The target is a bacterial acetyltransferase of the GNAT family.

Target sequence: MIQQNENGFSYLKGADILGEITFVPLASEQQIIADHTYVSPAARGQGIAKQLLDALAAYARENQVKIVPQCSYVQSMFDRHAEKYRDVIAGN

Starting minibinder sequence: DLRERYVRIFEEHFREYARENPHMSREDLERYVRHYLRLLERLLRQLRGASPEEFLSALYERYGDIPFMRKLYRRFRREFLRRRRQ

Co-folded model of the target and the binder:
């Protein structure tokens, strides 16, 4: 289950946090910096990071902000799946 | 105490970051520092009682992919691993 936190999203299984994605909001540019994505080693291979990124993308759409992909996972996903994320990628 | 020293070094590191990024507004700099201070304090709580060596290893493993935190790691390393060698 994905739960929103102050500046991020966590993937929960019961009381356990299996992964997270975090961002830094920048008010002056209508942007958020996706700076960190983590998935517990025991939970890798289950699509958790992708679910977290999709939650962040939905957040960006709802709040009319763009995502600056600072962390390597988000950079890779934006590169490989640009059509899916084009509307939320910061810059040109 | 040790936590207070970590926070003081963090603050110096942030001031250097702010000088290197004069185009960032004060509001955005404050959001930036609040975010990374929260991450640092969370790690300090998780590793309560850890030696500086244990803390630095965990900091690098957990947050070493973040440029700000990687540079902070190097700053902590200089301050804590040299200090007792005199």
């Amino acid at each position: 289950m994905i739960q929103q936190n102050e500046n991020g999203f966590s993937y929960l299984k019961g009381a356990d946090i299996l992964g997270e994605i975090t961002f830094v909001p920048l008010a002056s540019e209508q942007q958020i910096i996706a700076d960190h994505t983590y998935v517990s080693p025991a939970a890798r291979g289950q699509g958790i990071a992708k679910q977290l990124l999709d939650a962040l993308a939905a957040y960006a759409r709802e709040n009319q902000v763009k995502i600056v992909p600072q962390c390597s996972y988000v950079q890779s996903m934006f590169d490989r799946h640009a059509e899916k994320y084009r509307d939320v990628i910061a810059g040109n | 105490d040790l936590r207070e020293r970590y926070v003081r070094i963090f603050e110096e590191h942030f001031r250097e970051y702010a000088r290197e990024n004069p185009h960032m507004s004060r509001e955005d700099l404050e959001r930036y520092v609040r975010h990374y201070l929260r991450l640092l304090e969370r790690l300090l709580r998780q590793l309560r009682g850890a030696s500086p060596e244990e803390f630095l290893s965990a900091l690098y493993e957990r947050y070493g992919d973040i440029p700000f935190m990687r540079k902070l790691y190097r700053r902590f390393r200089r301050e804590f691993l040299r200090r007792r060698r005199q």

All structures and binding effects here are model predictions, so experiments might show something different.

## Candidate 1

Problem: Say we engineer R42Y into the binder. Is the prediction a gain, a loss, or no real change in binding?

Solution: No real change. The starting design, our first reference, has no reliable placement on the target. With tyrosine at this helix 2 position, the side chain rests against target I17 and hydrogen-bonds to its backbone, but brings no clear advantage and is not kept.

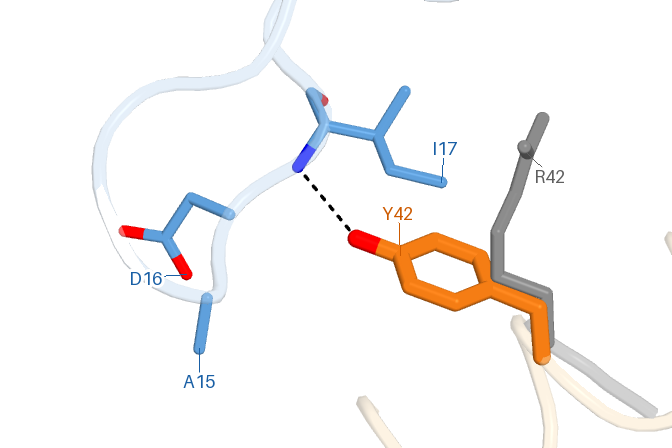
R42Y near target A15, D16 and I17, with the old binder overlaid on the new pose (old side chain gray, new orange, target residues blue). Here and below, any dashes link polar atoms that lie close in one sampled model; a bond that most other predictions lack is treated as absent in the text.

## Candidate 2

Problem: Should I expect E27Y with H35L to boost binding?

Solution: No, expect a decline. Both substitutions make helix 2 less polar. Neither this candidate nor the reference docks convincingly, so contacts cannot explain the drop. The starting design stays.

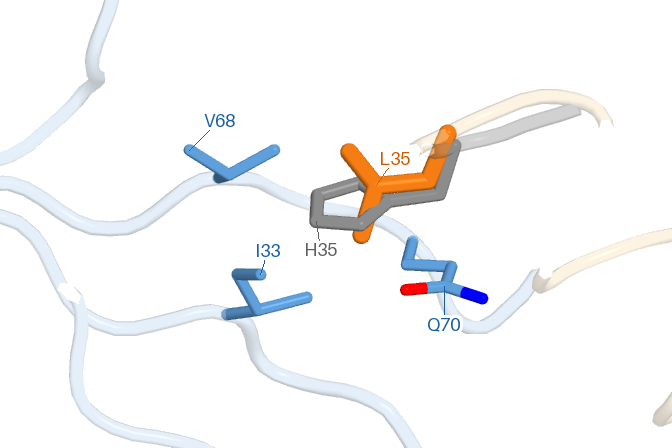
H35L near target I33, V68 and Q70, with the old binder overlaid on the new pose.

## Candidate 3

Problem: If the binder carried R42F and R62E, would its predicted binding get stronger?

Solution: No, it is predicted to weaken instead. Helix 2 trades an arginine for an aromatic ring, and helix 3 trades one for an acid. Without a dependable pose before or after, the cause is unclear, and both are discarded.

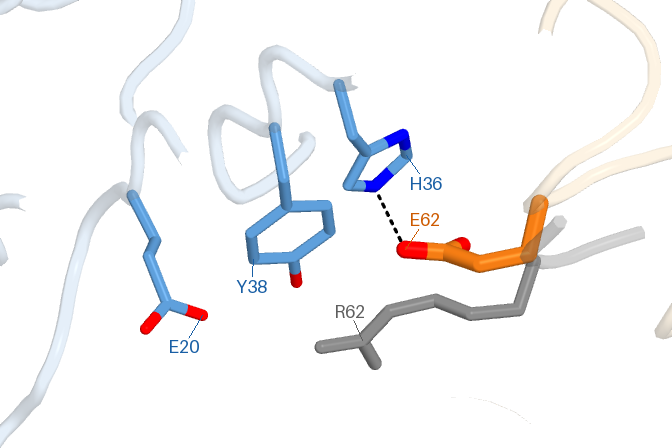
R62E near target E20, H36 and Y38.

## Candidate 4

Problem: State whether V33F with L56V is favourable or unfavourable for predicted binding.

Solution: Favourable, and this becomes the reference. The binder now takes a defined position on the target, although neither F33 in helix 2 nor V56 in helix 3 makes lasting contact with it. The pair may improve how the binder's own helices fit together, but neither can be credited alone.

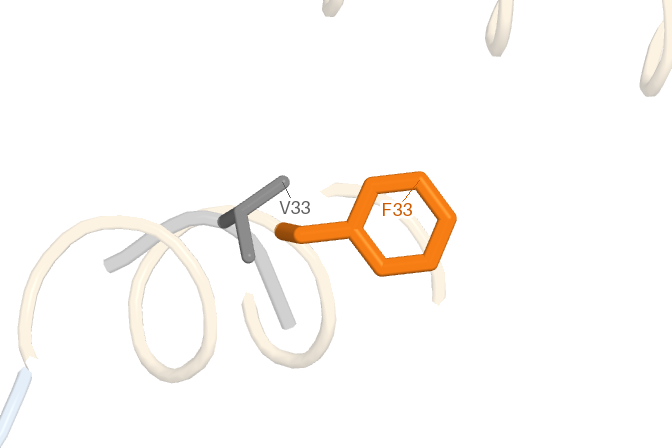
V33F, with no target residue close enough to be drawn.

## Candidate 5

Problem: Were the binder to carry Y32F and R62Y, how would it be predicted to fare against the target?

Solution: Likely worse than the reference, which stays. In the reference, binder Y32 in helix 2 leans on target V24, while binder R62 lies against target Y38 and makes a backbone hydrogen bond to target H36. With both replaced, the docking becomes uncertain, and either substitution could be responsible.

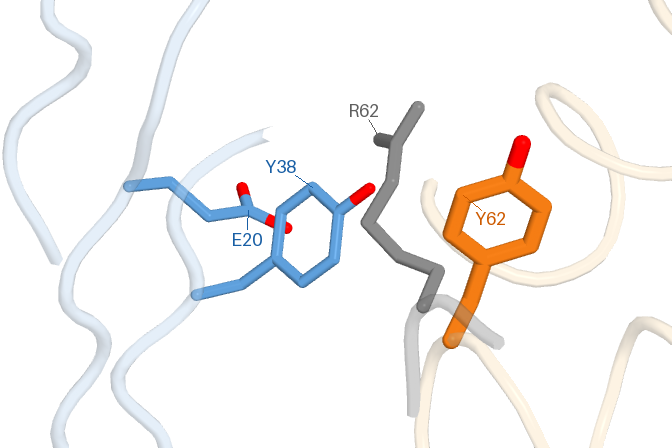
R62Y beside target E20 and Y38.

## Candidate 6

Problem: Say we engineer E20R into the binder. Gain, loss, or no real change in modelled binding?

Solution: No real change. This helix 1 position has no persistent contact with the target as glutamate or arginine, which probably explains why reversing its charge matters so little. The substitution is not carried forward.

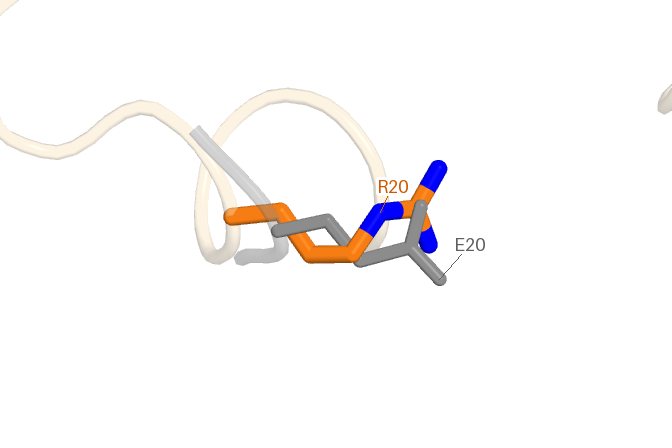
Binder substitution E20R, with no target residue near enough to show.

## Candidate 7

Problem: Should I expect R42K to boost binding?

Solution: No, expect no change. Binder R42 forms a salt bridge with target E20, and lysine preserves it. Either positive side chain appears able to serve this acid, and the reference keeps arginine.

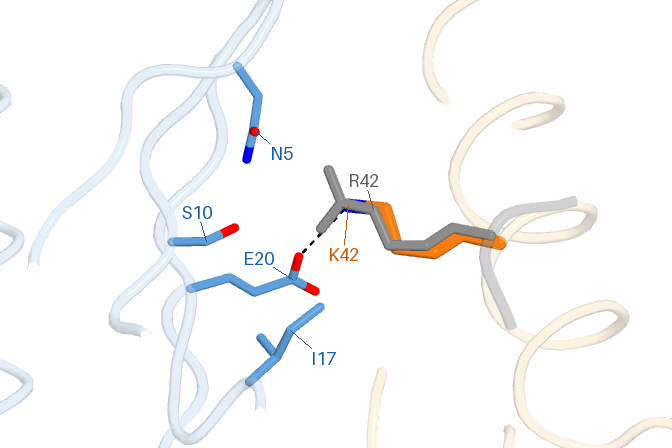
R42K among target N5, S10, I17 and E20.

## Candidate 8

Problem: If the binder carried Y32L and R62W, would its computed binding get stronger?

Solution: No, it is computed to weaken, and the pair is dropped. The reference residues meet target V24, H36 and Y38, whereas this candidate has no trustworthy pose. Leucine removes an aromatic ring and tryptophan replaces a flexible charge with rigid bulk, but their effects cannot be separated.

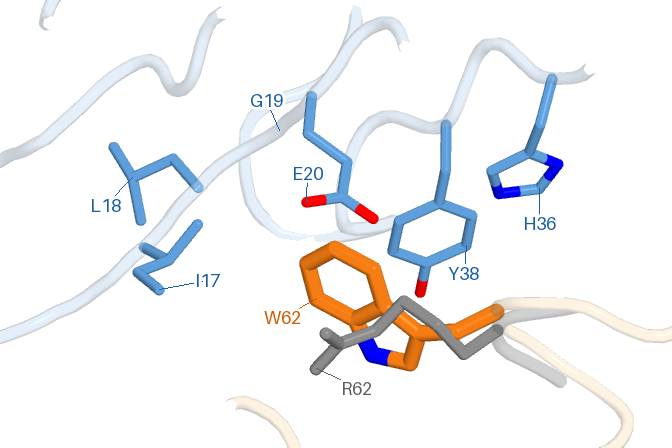
R62W near target I17, E20, H36 and Y38.

## Candidate 9

Problem: State whether I66L is favourable or unfavourable for predicted binding.

Solution: Favourable, so L66 joins the reference. In this binder loop, isoleucine contacts target H36, while leucine also reaches target D35. Moving the side chain's branch farther from the backbone may improve the fit. Elsewhere, binder Q46 now meets target I17, and binder E61 hydrogen-bonds to target Y38.

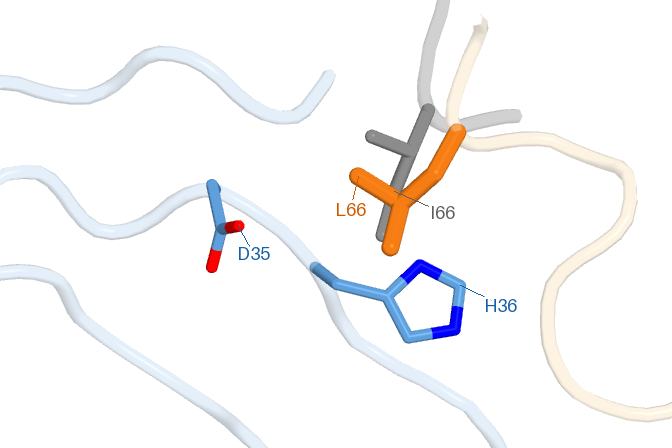
I66L beside target D35 and H36.

## Candidate 10

Problem: Were the binder to carry R31A, how would it be expected to fare against the target?

Solution: Likely better than the reference, which it replaces. Binder R31 in helix 2 lies against target L26 and A27, whereas alanine only grazes target V24 and P25. Removing bulk may let the helix seat more closely: binder H35 gains packing against target T22 and F23, and binder L39 against T22.

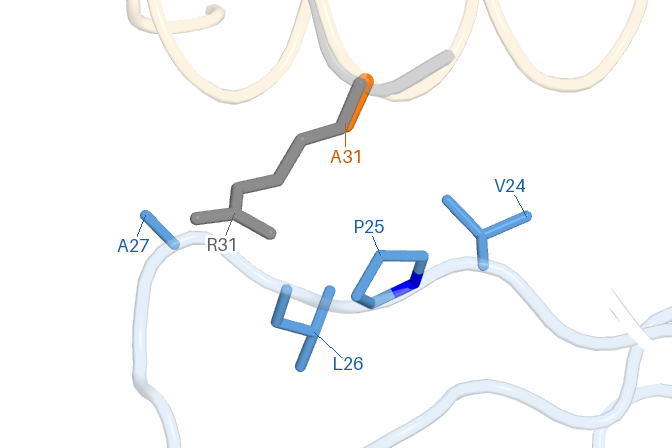
R31A near target V24, P25, L26 and A27.

## Candidate 11

Problem: Say we engineer D28E and Y32R into the binder. Gain, loss, or no real change in predicted binding?

Solution: No real change, so neither is kept. In helix 2, binder position 28 exchanges a hydrogen bond to the target A27 backbone for packing against target L26. R32 maintains contact with target V24 and hydrogen-bonds to target Q70. Binder E27 gains hydrogen bonds to target A27 and S28, but binder H35 and R38 lose their hold on target N7, so the changes seem to cancel.

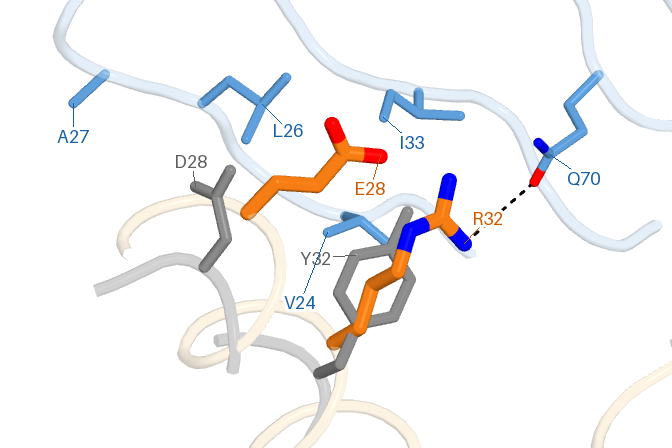
Y32R and D28E near target V24, L26, A27 and Q70.

## Candidate 12

Problem: Should I expect R62E alone to boost binding?

Solution: No, expect a steep decline. Binder R62 by now forms a salt bridge with target E20, besides contacting target H36 and Y38. Glutamate would put a negative charge near that acid, and repulsion plausibly explains why no reliable pose remains. Arginine stays.

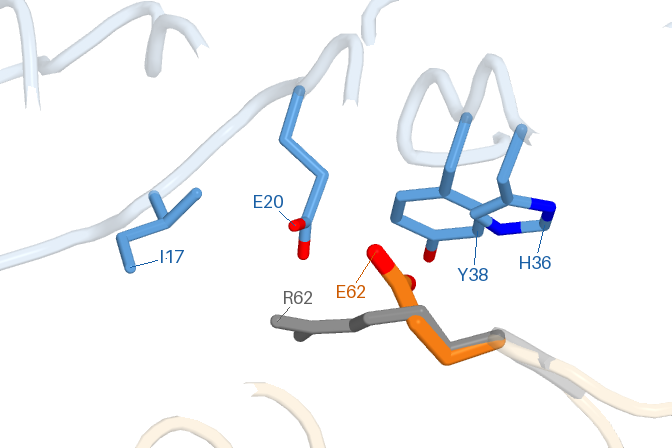
R62E overlaid on the earlier design's pose, near target I17, E20, H36 and Y38.

## Candidate 13

Problem: If the binder carried R62F, would its modelled binding get stronger?

Solution: No, it is predicted to weaken, and the reference stands. Phenylalanine retains the backbone hydrogen bond to target H36 and the packing against target Y38, which binder E61 now also leans on. It cannot form the salt bridge with target E20, suggesting that packing alone does not replace arginine's contribution.

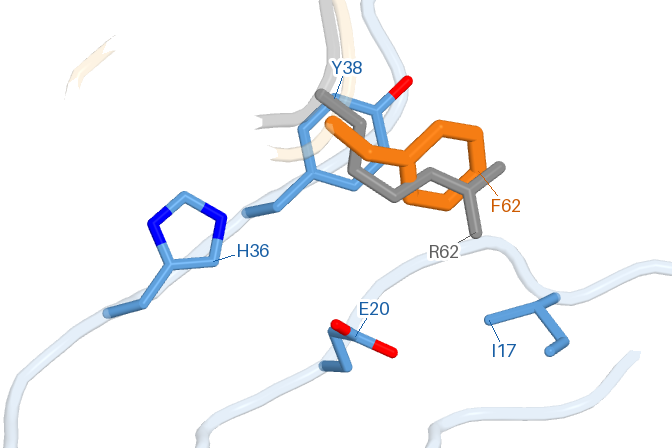
R62F among target I17, E20, H36 and Y38.

## Candidate 14

Problem: State whether Y32R alone is favourable or unfavourable for predicted binding.

Solution: Strongly unfavourable, so Y32 stays. Its ring rests on target V24, whereas arginine merely brushes target V24 and I33, probably covering this nonpolar patch poorly. Candidate 11 differs only by also carrying D28E, which therefore appears to compensate for arginine here.

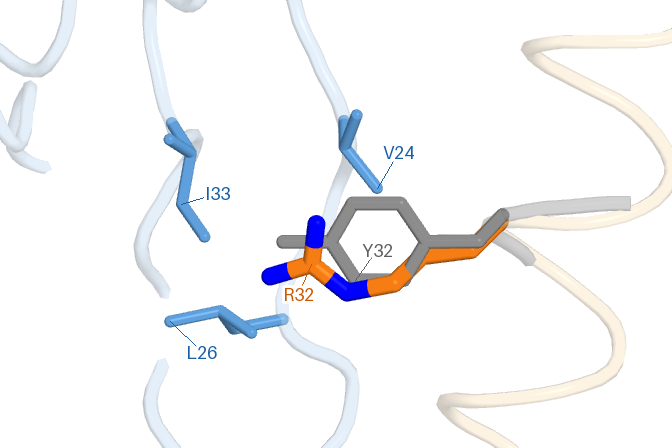
Y32R near target V24, L26 and I33.

## Candidate 15

Problem: Were the binder to carry Y32R and Q46D, how would it be predicted to fare?

Solution: Likely far worse than the reference, which is retained. These helix 2 positions contact target V24 and I17 respectively in the reference, but the candidate finds no convincing placement. Y32R is already very costly alone, so the share due to aspartate is unknown.

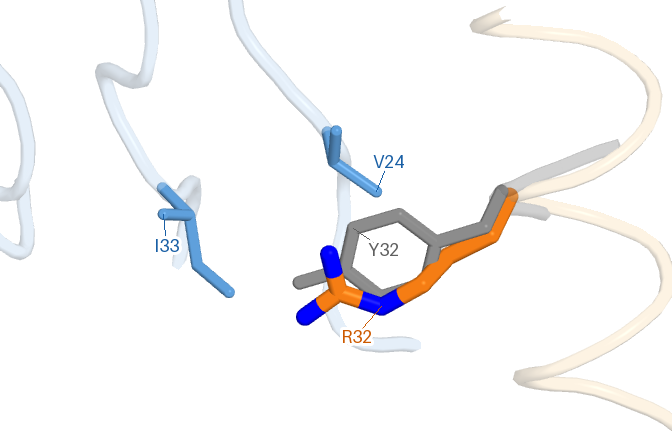
Y32R beside target V24 and I33.

## Candidate 16

Problem: Say we engineer A31V and L66I into the binder. Gain, loss, or no real change in computed binding?

Solution: A large loss, and both are rejected. Valine presses on target P25, which alanine only skims, while isoleucine keeps target H36 but gives up target D35. Binder H35 also loses contacts with target N7 and T22. Added bulk at 31 may displace helix 2, although the reversal at 66 probably contributes too.

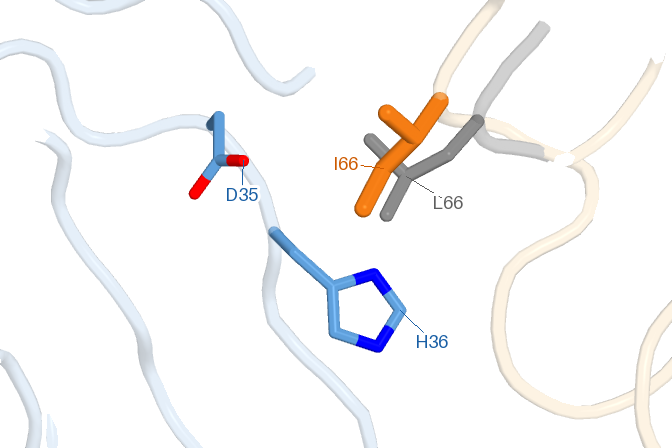
L66I beside target D35 and H36.

## Candidate 17

Problem: Should I expect R38S with L66I to boost binding?

Solution: No, expect a decline. Binder R38 in helix 2 lies along target E6 and N7 and forms a salt bridge with E6, which the short, neutral serine scarcely reaches. Isoleucine again loses target D35. Either loss could matter, and the reference is unchanged.

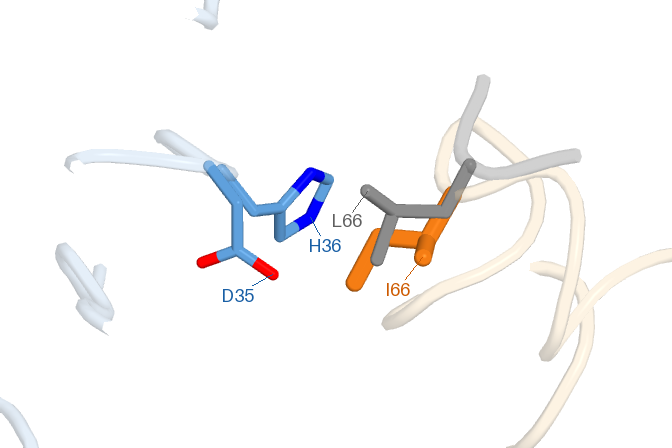
L66I with target D35 and H36.

## Candidate 18

Problem: If the binder carried D28E and L39I, would its predicted binding get stronger?

Solution: Yes, it is predicted to strengthen, and both are kept. Binder position 28 gives up its hydrogen bond to the target A27 backbone and just brushes target L26. Also in helix 2, position 39 goes from packing against target T22 to lightly touching target N7 and T22.

The benefit may arise elsewhere. Binder H35 adds a backbone hydrogen bond to target N7, and binder R42 and E61 gain packing against target N5 and Y38 respectively, although binder R62 loses its salt bridge with target E20. Neither substitution can be credited separately.

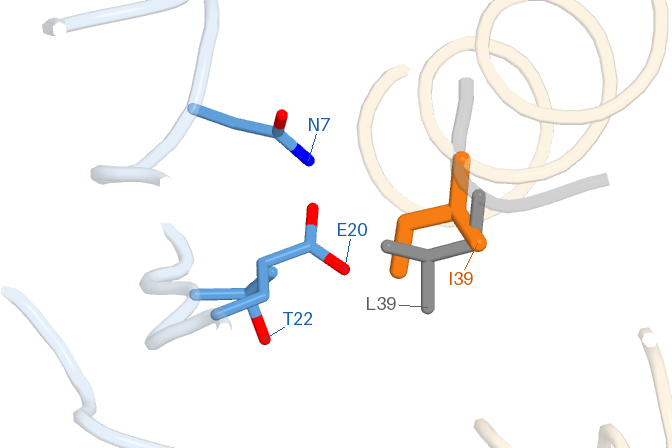
L39I near target N7, E20 and T22.

## The resulting design

Candidate 18 is the best overall and is predicted to bind far better than the start, with a confidently modelled interface. It carries D28E, R31A, V33F, L39I, L56V and I66L.

Final sequence: DLRERYVRIFEEHFREYARENPHMSREELEAYFRHYLRILERLLRQLRGASPEEFVSALYERYGDLPFMRKLYRRFRREFLRRRRQ

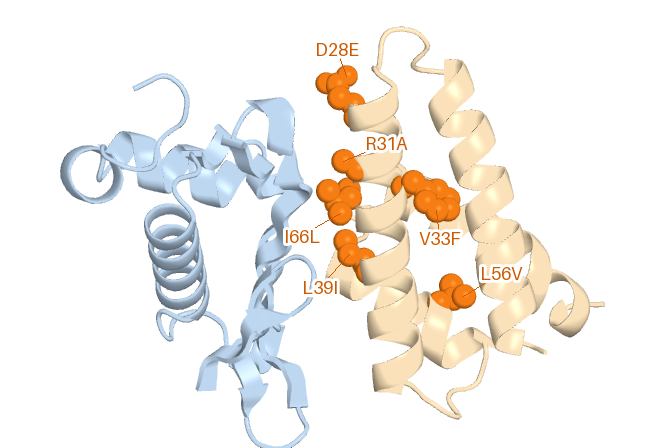
The final complex, with the target pale blue, the binder pale orange and side chains that differ from the start as orange spheres.

## What this target wants

The predictions favour a helix 2 anchored by H35, whose polar ring suits a site offering both hydrogen bonds and packing, formed by target N7, T22, F23, V24 and D35. Positive side chains suit the nearby acids: binder R42 pairs with target E6 and E20, and binder R45 with E6, while binder R38 lies along E6 and N7. Binder Y32 supplies a ring against target V24, E27 hydrogen-bonds to target S28, and Q46 meets target I17.

In helix 3, binder E61, R62 and Y63 together engage target E20, H36 and Y38. Arginine is the preferred residue among those tried at 62, even though its salt bridge is absent from the final model. The models also favour leucine over isoleucine at loop position 66, against target H36, and a small residue at 31.

They argue against an acid or aromatic ring at binder position 62, arginine at 32 without E28, and probably bulk at 31. Most retained substitutions touch the target lightly or not at all, suggesting that they help by letting the main contact residues settle into place.